Mutational analysis of a minibinder against an archaeal Sm domain-containing protein

The target was an Sm domain-containing protein from Archaea, possibly a single domain of it. Its binding site consisted of several strands with neighbouring helices and loops. Every structure and outcome described here was computed, and none rests on a binding measurement.

Target sequence: MEPSRKPLNVLSRSVNSYIIIKLKDGLEYRGVMTQCDGYMNIVLEGATEYLDGQPSTNYGNVFIRGNNILYIILDAKRQVPP

Starting binder, 69 residues: QRLKRRAEFYKKALRSVEKTIRSVGAESEEEMSKNKIIQPQEDDKEPPLYFLSFKEFKDYVEEFVKENQ

The two are predicted to dock like this:
């Protein structure tokens, strides 16, 4: 069976799950997605900013514009410190 | 030209995805393949890509880069 090519539907079904978003500039946000729209604009709650795998800043709500996204990893595992 | 730039975009994304998945503790190919990936394309006029696993994403990217280097 061919994988679905409707990524916005998949993203919408993942609302309220923990995801990882990498931006084109190298910043990464990990948090619970509470909203998304048809342009892949995303609101994360409890989001932590990561740079080079190192947490840098905790935010409450973070709004991420879809055009800045390099990729999204859905249903991400809780991070375990090395 | 456009395809070569897209190939570099995908190659950067592949390295980053692998690094990120390993950073959250995935050490085996099976564990790495549990995550689904959505990849917006560099050209925003094209729809985002969806991959059921890291292996699917990696295979797609490696083939695209090979064909457009």
């Amino acid at each position: 069976m061919e994988p679905s090519r409707k990524p916005l539907n998949v993203l919408s079904r993942s609302v309220n799950s923990y995801i990882i978003i990498k931006l084109k500039d190298g910043l990464e946000y990990r948090g619970v997605m509470t909203q998304c729209d048809g342009y892949m604009n995303i609101v994360l709650e409890g989001a932590t900013e990561y740079l080079d795998g190192q947490p840098s800043t905790n935010y409450g709500n973070v709004f991420i514009r879809g055009n800045n996204i390099l990729y999204i990893i859905l249903d991400a595992k809780r991070q375990v410190p090395p | 030209q456009r395809l070569k730039r897209r190939a570099e975009f995908y190659k950067k994304a592949l390295r980053s995805v692998e690094k990120t998945i390993r950073s959250v503790g995935a050490e085996s190919e099976e564990e790495m393949s549990k995550n689904k990936i959505i990849q917006p394309q560099e050209d925003d006029k094209e729809p985002p890509l969806y991959f059921l696993s890291f292996k699917e994403f990696k295979d797609y990217v490696e083939e695209f880069v090979k064909e457009n280097q």

In the starting model, the binder's first helix lay across target I20, L70, Y71 and I73. Binder K36 and I38 formed backbone hydrogen bonds with target L74 and I72, while binder P48 and Y50 rested against target P7. Each step was compared with the parent, meaning the best design up to that point.

Step 1, S23->W + K36->E + P40->N, scored far below the starting design. Originally, helix residue S23 hydrogen-bonded to target R30, and loop residues K36 and P40 contacted target L74 and target M40 and I69, respectively. The variant could not be placed reliably, and the loss could not be assigned to any one mutation.

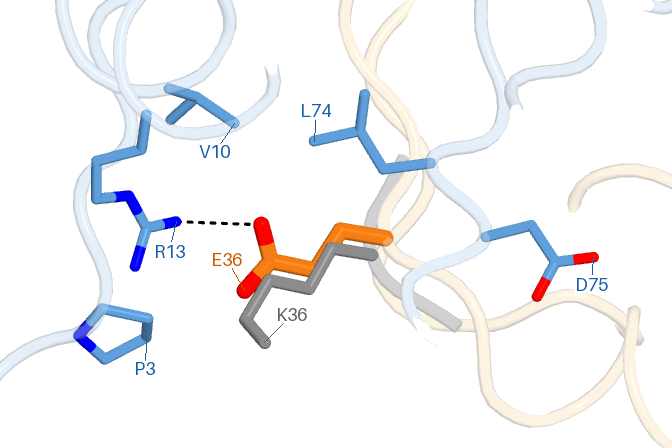
Binder K36->E near target V10, R13, L74 and D75, with the old side chain gray, the new one orange and target residues blue. Throughout, dashed lines are the polar contacts of just the one model drawn; a bond that most other predictions lack is treated as absent in the text.

In step 2, T20->S gave a large predicted loss. From the first helix, threonine had packed against target I20 and I73 and hydrogen-bonded to target E28 and Y71, whereas the serine variant had no dependable binding mode. Serine retains the hydroxyl but lacks the methyl group, which suggested that this small piece of nonpolar packing mattered.

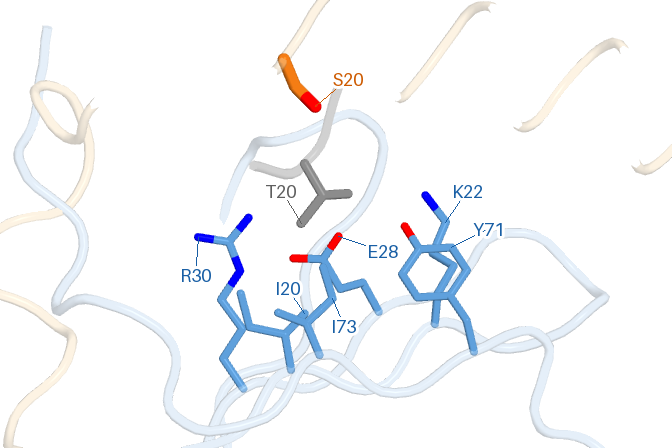
Binder T20->S, overlaid on the parent's pose, with target I20, E28, Y71 and I73.

Step 3, F9->Y, scored above the parent and was carried forward. Phenylalanine, in the first helix, had touched target K24 and L70, and tyrosine kept only the L70 contact. A hydroxyl may suit a partly exposed ring, but the contacts did not explain the gain.

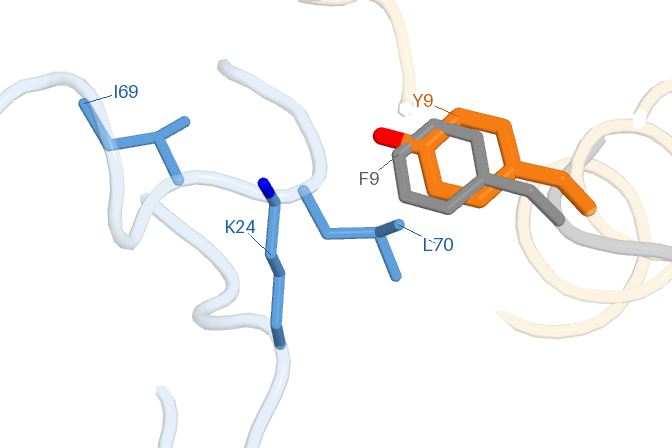
Binder F9->Y beside target K24, I69 and L70.

Step 4, T20->K, was far inferior by the score. The variant's position on the target was uncertain. A long, charged lysine probably could not fit where threonine had sat against target I20 and I73, or reproduce its short-range hydrogen bonding.

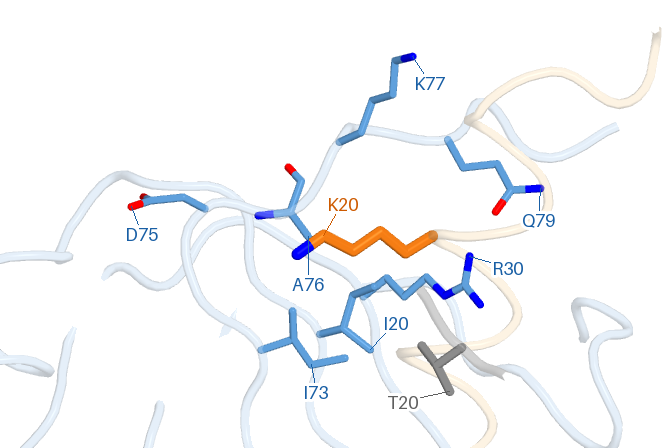
Binder T20->K, overlaid on the parent's pose, with target I20, R30, I73 and D75.

In step 5, V17->Q + T20->D + L52->Q scored far below the parent. Helix residues V17 and T20 had both engaged target Y71, while loop residue L52 only grazed target R5. No reliable complex emerged. Placing polar groups against a largely nonpolar patch was a plausible cause, although the three mutations were not separated.

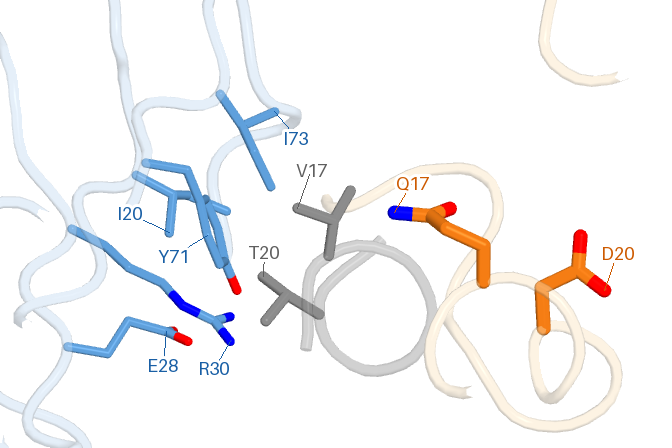
Binder V17->Q + T20->D, overlaid on the parent's pose, with target I20, E28, Y71 and I73.

Step 6, I21->L + I38->E + L52->V, produced a large predicted loss. In the parent, helix residue I21 contacted target I73, L52 was peripheral, and I38 on the first strand lay among target P7, L11, M40 and L74. The new contacts could not be established. A charge in that hydrophobic cluster seemed the likeliest cause, but this step alone could not show it.

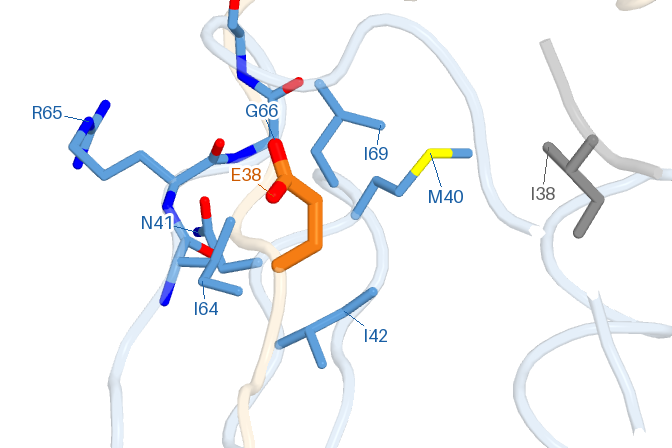
Binder I38->E, overlaid on the parent's pose, with target M40, I42, G66 and I69.

Step 7, V24->W, scored about level with the parent and was not retained. Valine, in the first helix, had only brushed target I20, R30, K77 and Q79. Tryptophan packed against target I20, A76 and K77, but binder I21 lost its contact with target I73, so the two effects may have cancelled.

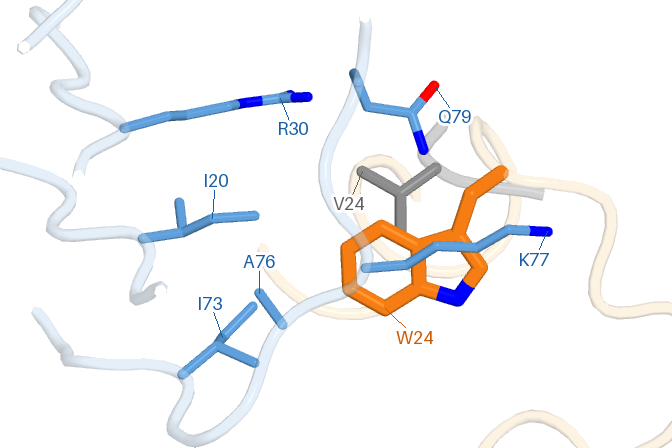
Binder V24->W among target I20, I73, A76 and K77.

In step 8, I37->V + L49->Q + Y50->F was far inferior by the score. Of these strand residues, Y50 had packed against target P7 and V10, whereas I37 lightly touched target Y71 and I72, and L49 grazed target P7. The variant had no trustworthy placement. The mutations may have disturbed the binder's own strands, but their individual effects were unresolved.

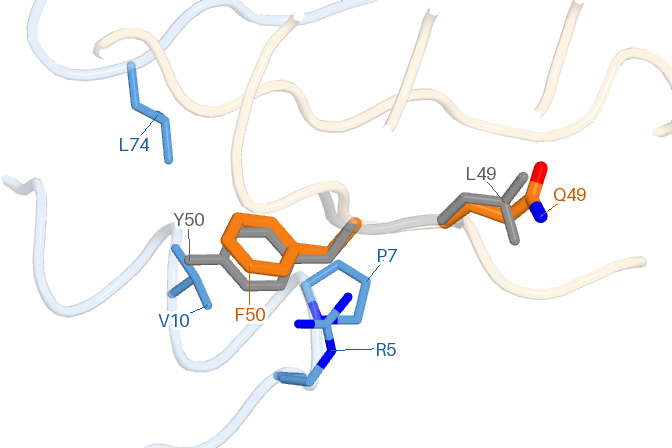
Binder L49->Q + Y50->F with target R5, P7, V10 and L74.

Step 9, N35->Y, gave a predicted gain and joined Y9 in the parent. The loop asparagine had contacted target I73 and hydrogen-bonded to the backbone of target L74 and D75. Tyrosine gave up those bonds and lay against target I73 and A76, suggesting that broader nonpolar contact was worth more here.

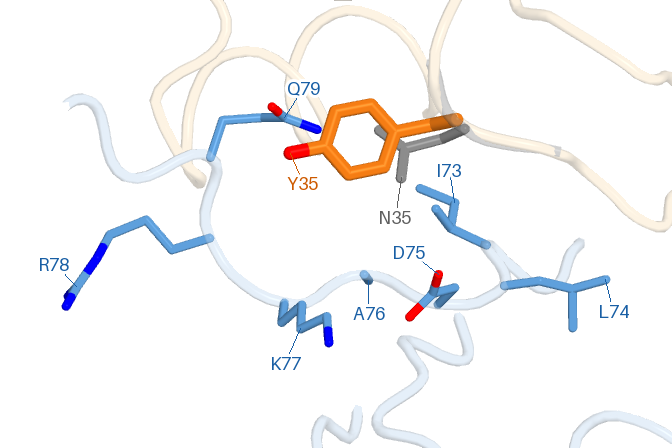
Binder N35->Y beside target I73, L74, D75 and A76.

Step 10, P40->F, was superior by the score and was kept. In the parent, this loop proline packed only against target I69. Phenylalanine reached target M40, I69, L70 and I72 and formed a backbone hydrogen bond with L70. Both its larger ring and its backbone NH, which proline lacks, may have helped. Binder Q41 and D44 also gained contacts with target K24 and N67, respectively, while binder I38 lost target M40 and binder Y50 lost target P7.

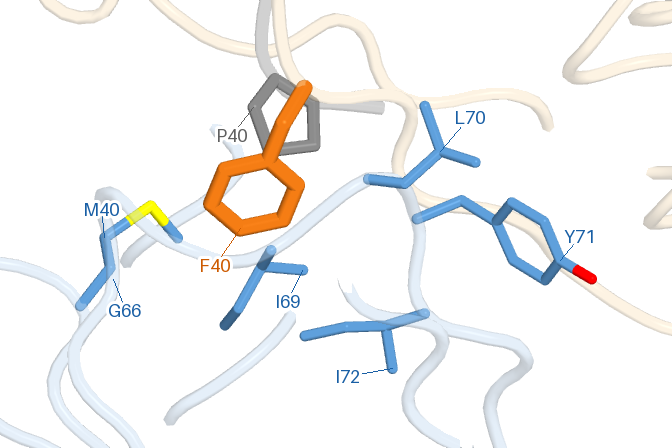
Binder P40->F among target M40, I69, L70 and I72.

In step 11, P48->M scored below the parent. Both side chains at this loop position touched target P7 and M40, but binder D44 lost its contact with target N67. The preserved local packing offered no clear reason for the decline.

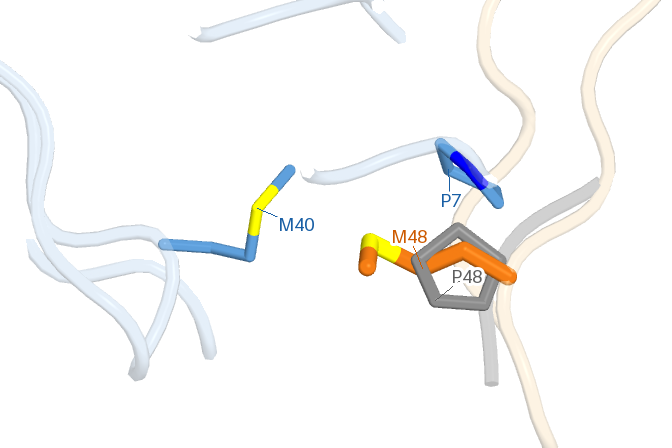
Binder P48->M with target P7 and M40.

Step 12, P48->E, left the score essentially unchanged, and proline was retained. Glutamate also contacted target P7 and M40, and binder D44 again lost target N67. Neither that lost contact nor the removal of proline therefore seemed sufficient to explain the methionine result.

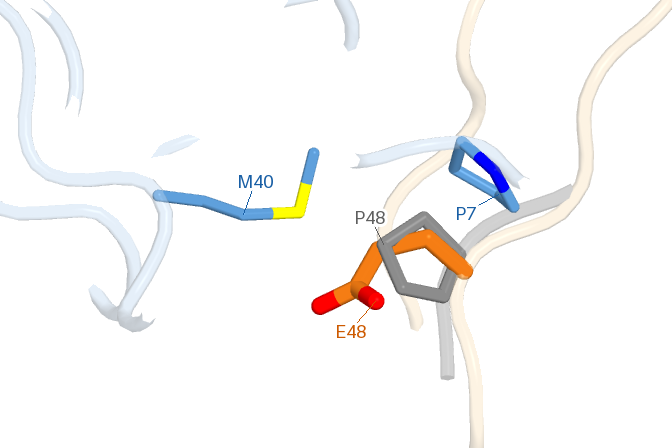
Binder P48->E with target P7 and M40.

Step 13, I38->E, caused a large predicted loss. Glutamate preserved the backbone hydrogen bond with target I72 and the contact with target L11, but no longer packed against target L74, and binder P48 lost target P7. With the mutation now isolated, backbone pairing appeared unable to compensate for a carboxylate in hydrophobic surroundings, consistent with step 6.

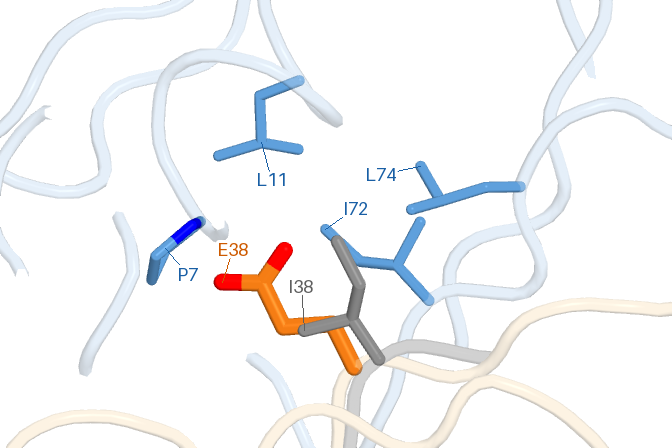
Binder I38->E among target P7, L11, I72 and L74.

In step 14, the reversion Y9->F scored about the same as the parent, which kept tyrosine. Either ring contacted target L70, although binder A13, Q41 and D44 lost their respective contacts with target L70, K24 and N67. The advantage of tyrosine in step 3 may thus have depended on the surrounding sequence.

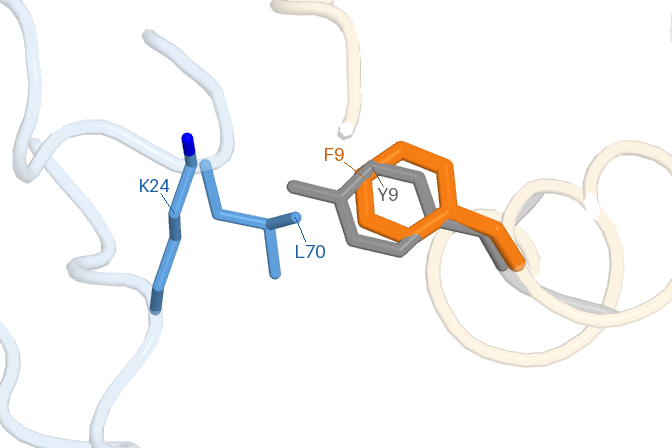
Binder Y9->F beside target K24 and L70.

Step 15, T20->M, scored far below the parent. Methionine packed against target I20, E28 and I73 but lacked threonine's hydrogen bond to target Y71. Binder A13 and Q41 also lost their contacts with target L70 and K24. Together with the serine and lysine results, this suggested a need for both a hydroxyl and compact nonpolar bulk.

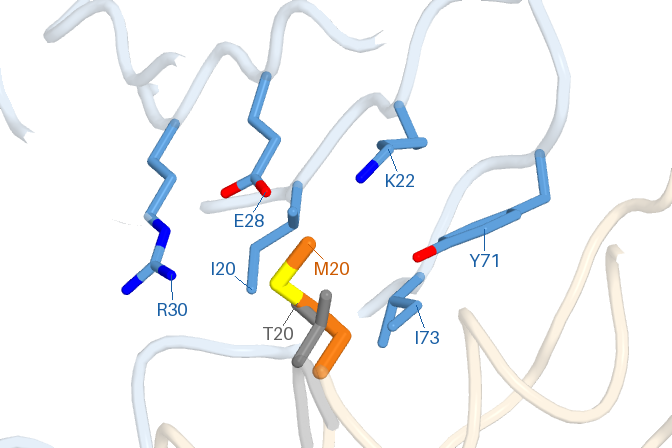
Binder T20->M among target I20, E28, Y71 and I73.

Step 16, F40->Y, was comparable to the parent by the score and was not adopted. Tyrosine added a hydrogen bond to the backbone of target M40 and a contact with target G66. It kept the backbone bond to target L70 but no longer packed against it, and binder Q41 lost its bond to target K24. The site appeared to accept either ring.

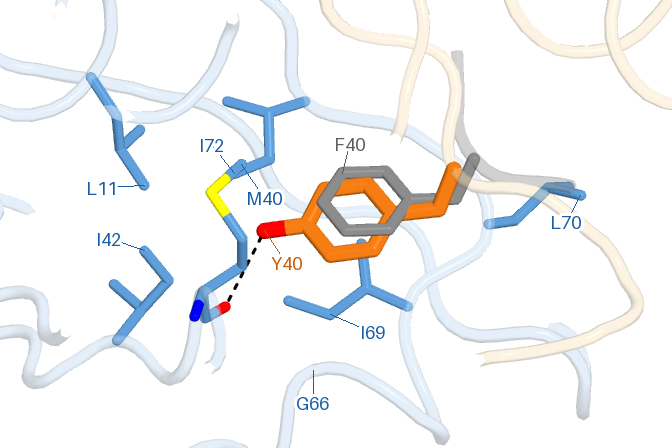
Binder F40->Y among target M40, G66, I69, L70 and I72.

In step 17, I21->L + L52->D + Y60->F scored above the parent, and all three mutations were carried forward. Leucine contacted target I73 as isoleucine had. L52 had no persistent target contact, whereas D52 lightly touched target R5, possibly offering some charge attraction. Position 60, in the third helix, made no stable target contact with either side chain. No single mutation could be credited.

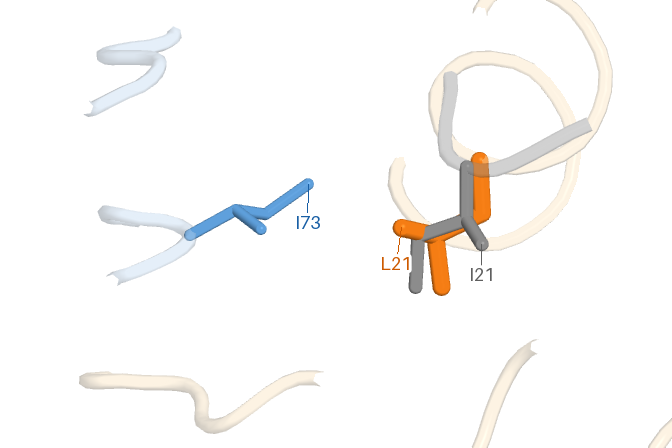
Binder I21->L beside target I73.

Step 18, Y9->I, was inferior by the score. Isoleucine only grazed target L70, and binder A13 and Y50 lost their contacts with target L70 and R5. New contacts from binder S16, Y35 and I38 to target K22, D75 and P7, respectively, evidently did not compensate. An aromatic ring probably covered target L70 better than the shorter, branched side chain.

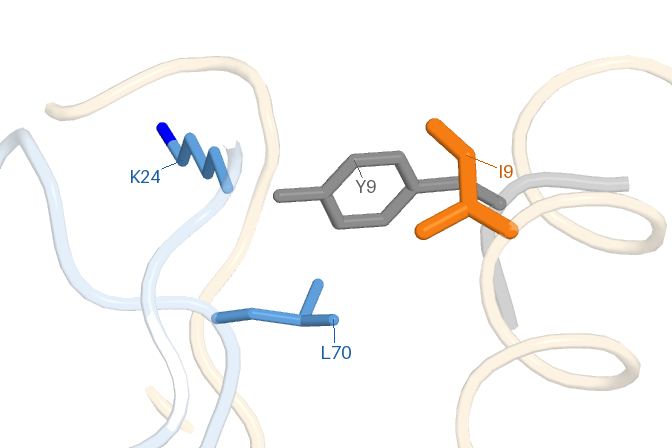
Binder Y9->I beside target K24 and L70.

The best design overall was that of step 17, which scored far above the start and had a confidently predicted interface. It carried F9->Y + I21->L + N35->Y + P40->F + L52->D + Y60->F.

Final binder sequence: QRLKRRAEYYKKALRSVEKTLRSVGAESEEEMSKYKIIQFQEDDKEPPLYFDSFKEFKDFVEEFVKENQ

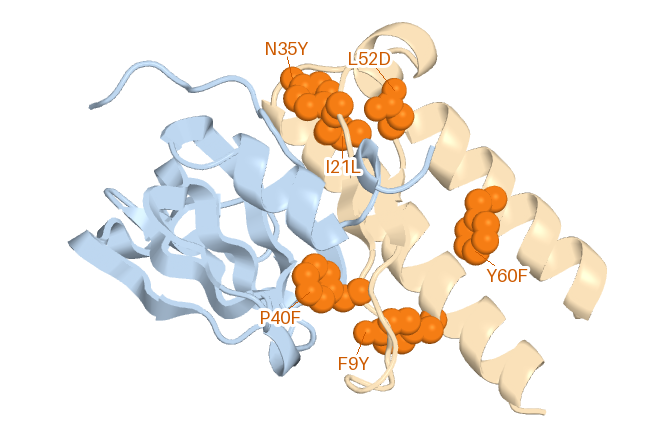
The final complex, with the target pale blue, the binder pale orange and side chains that differ from the start shown as orange spheres.

Overall, the predictions favored a binder that paired its backbone with target L70, I72 and L74 while covering the adjacent hydrophobic side chains. The clearest requirements on the binder were threonine at position 20, combining packing against target I20 and I73 with a hydrogen bond to target Y71, and a hydrophobic residue such as isoleucine at position 38, facing target L11 and L74. Aromatic rings were favored at binder position 9 over target L70, at position 35 against target I73 and A76, and at position 40 among target M40, I69 and I72. Binder S16, V17, S23 and Y50 also contributed modelled contacts, as did a salt bridge from binder E56 to target R5, but none was varied alone.

The predictions disfavored a smaller, longer or charged replacement for binder T20, glutamate at position 38, isoleucine at position 9 and methionine at position 48. Extra bulk at position 24, an added hydroxyl at position 40 and glutamate at position 48 were tolerated but brought no predicted gain.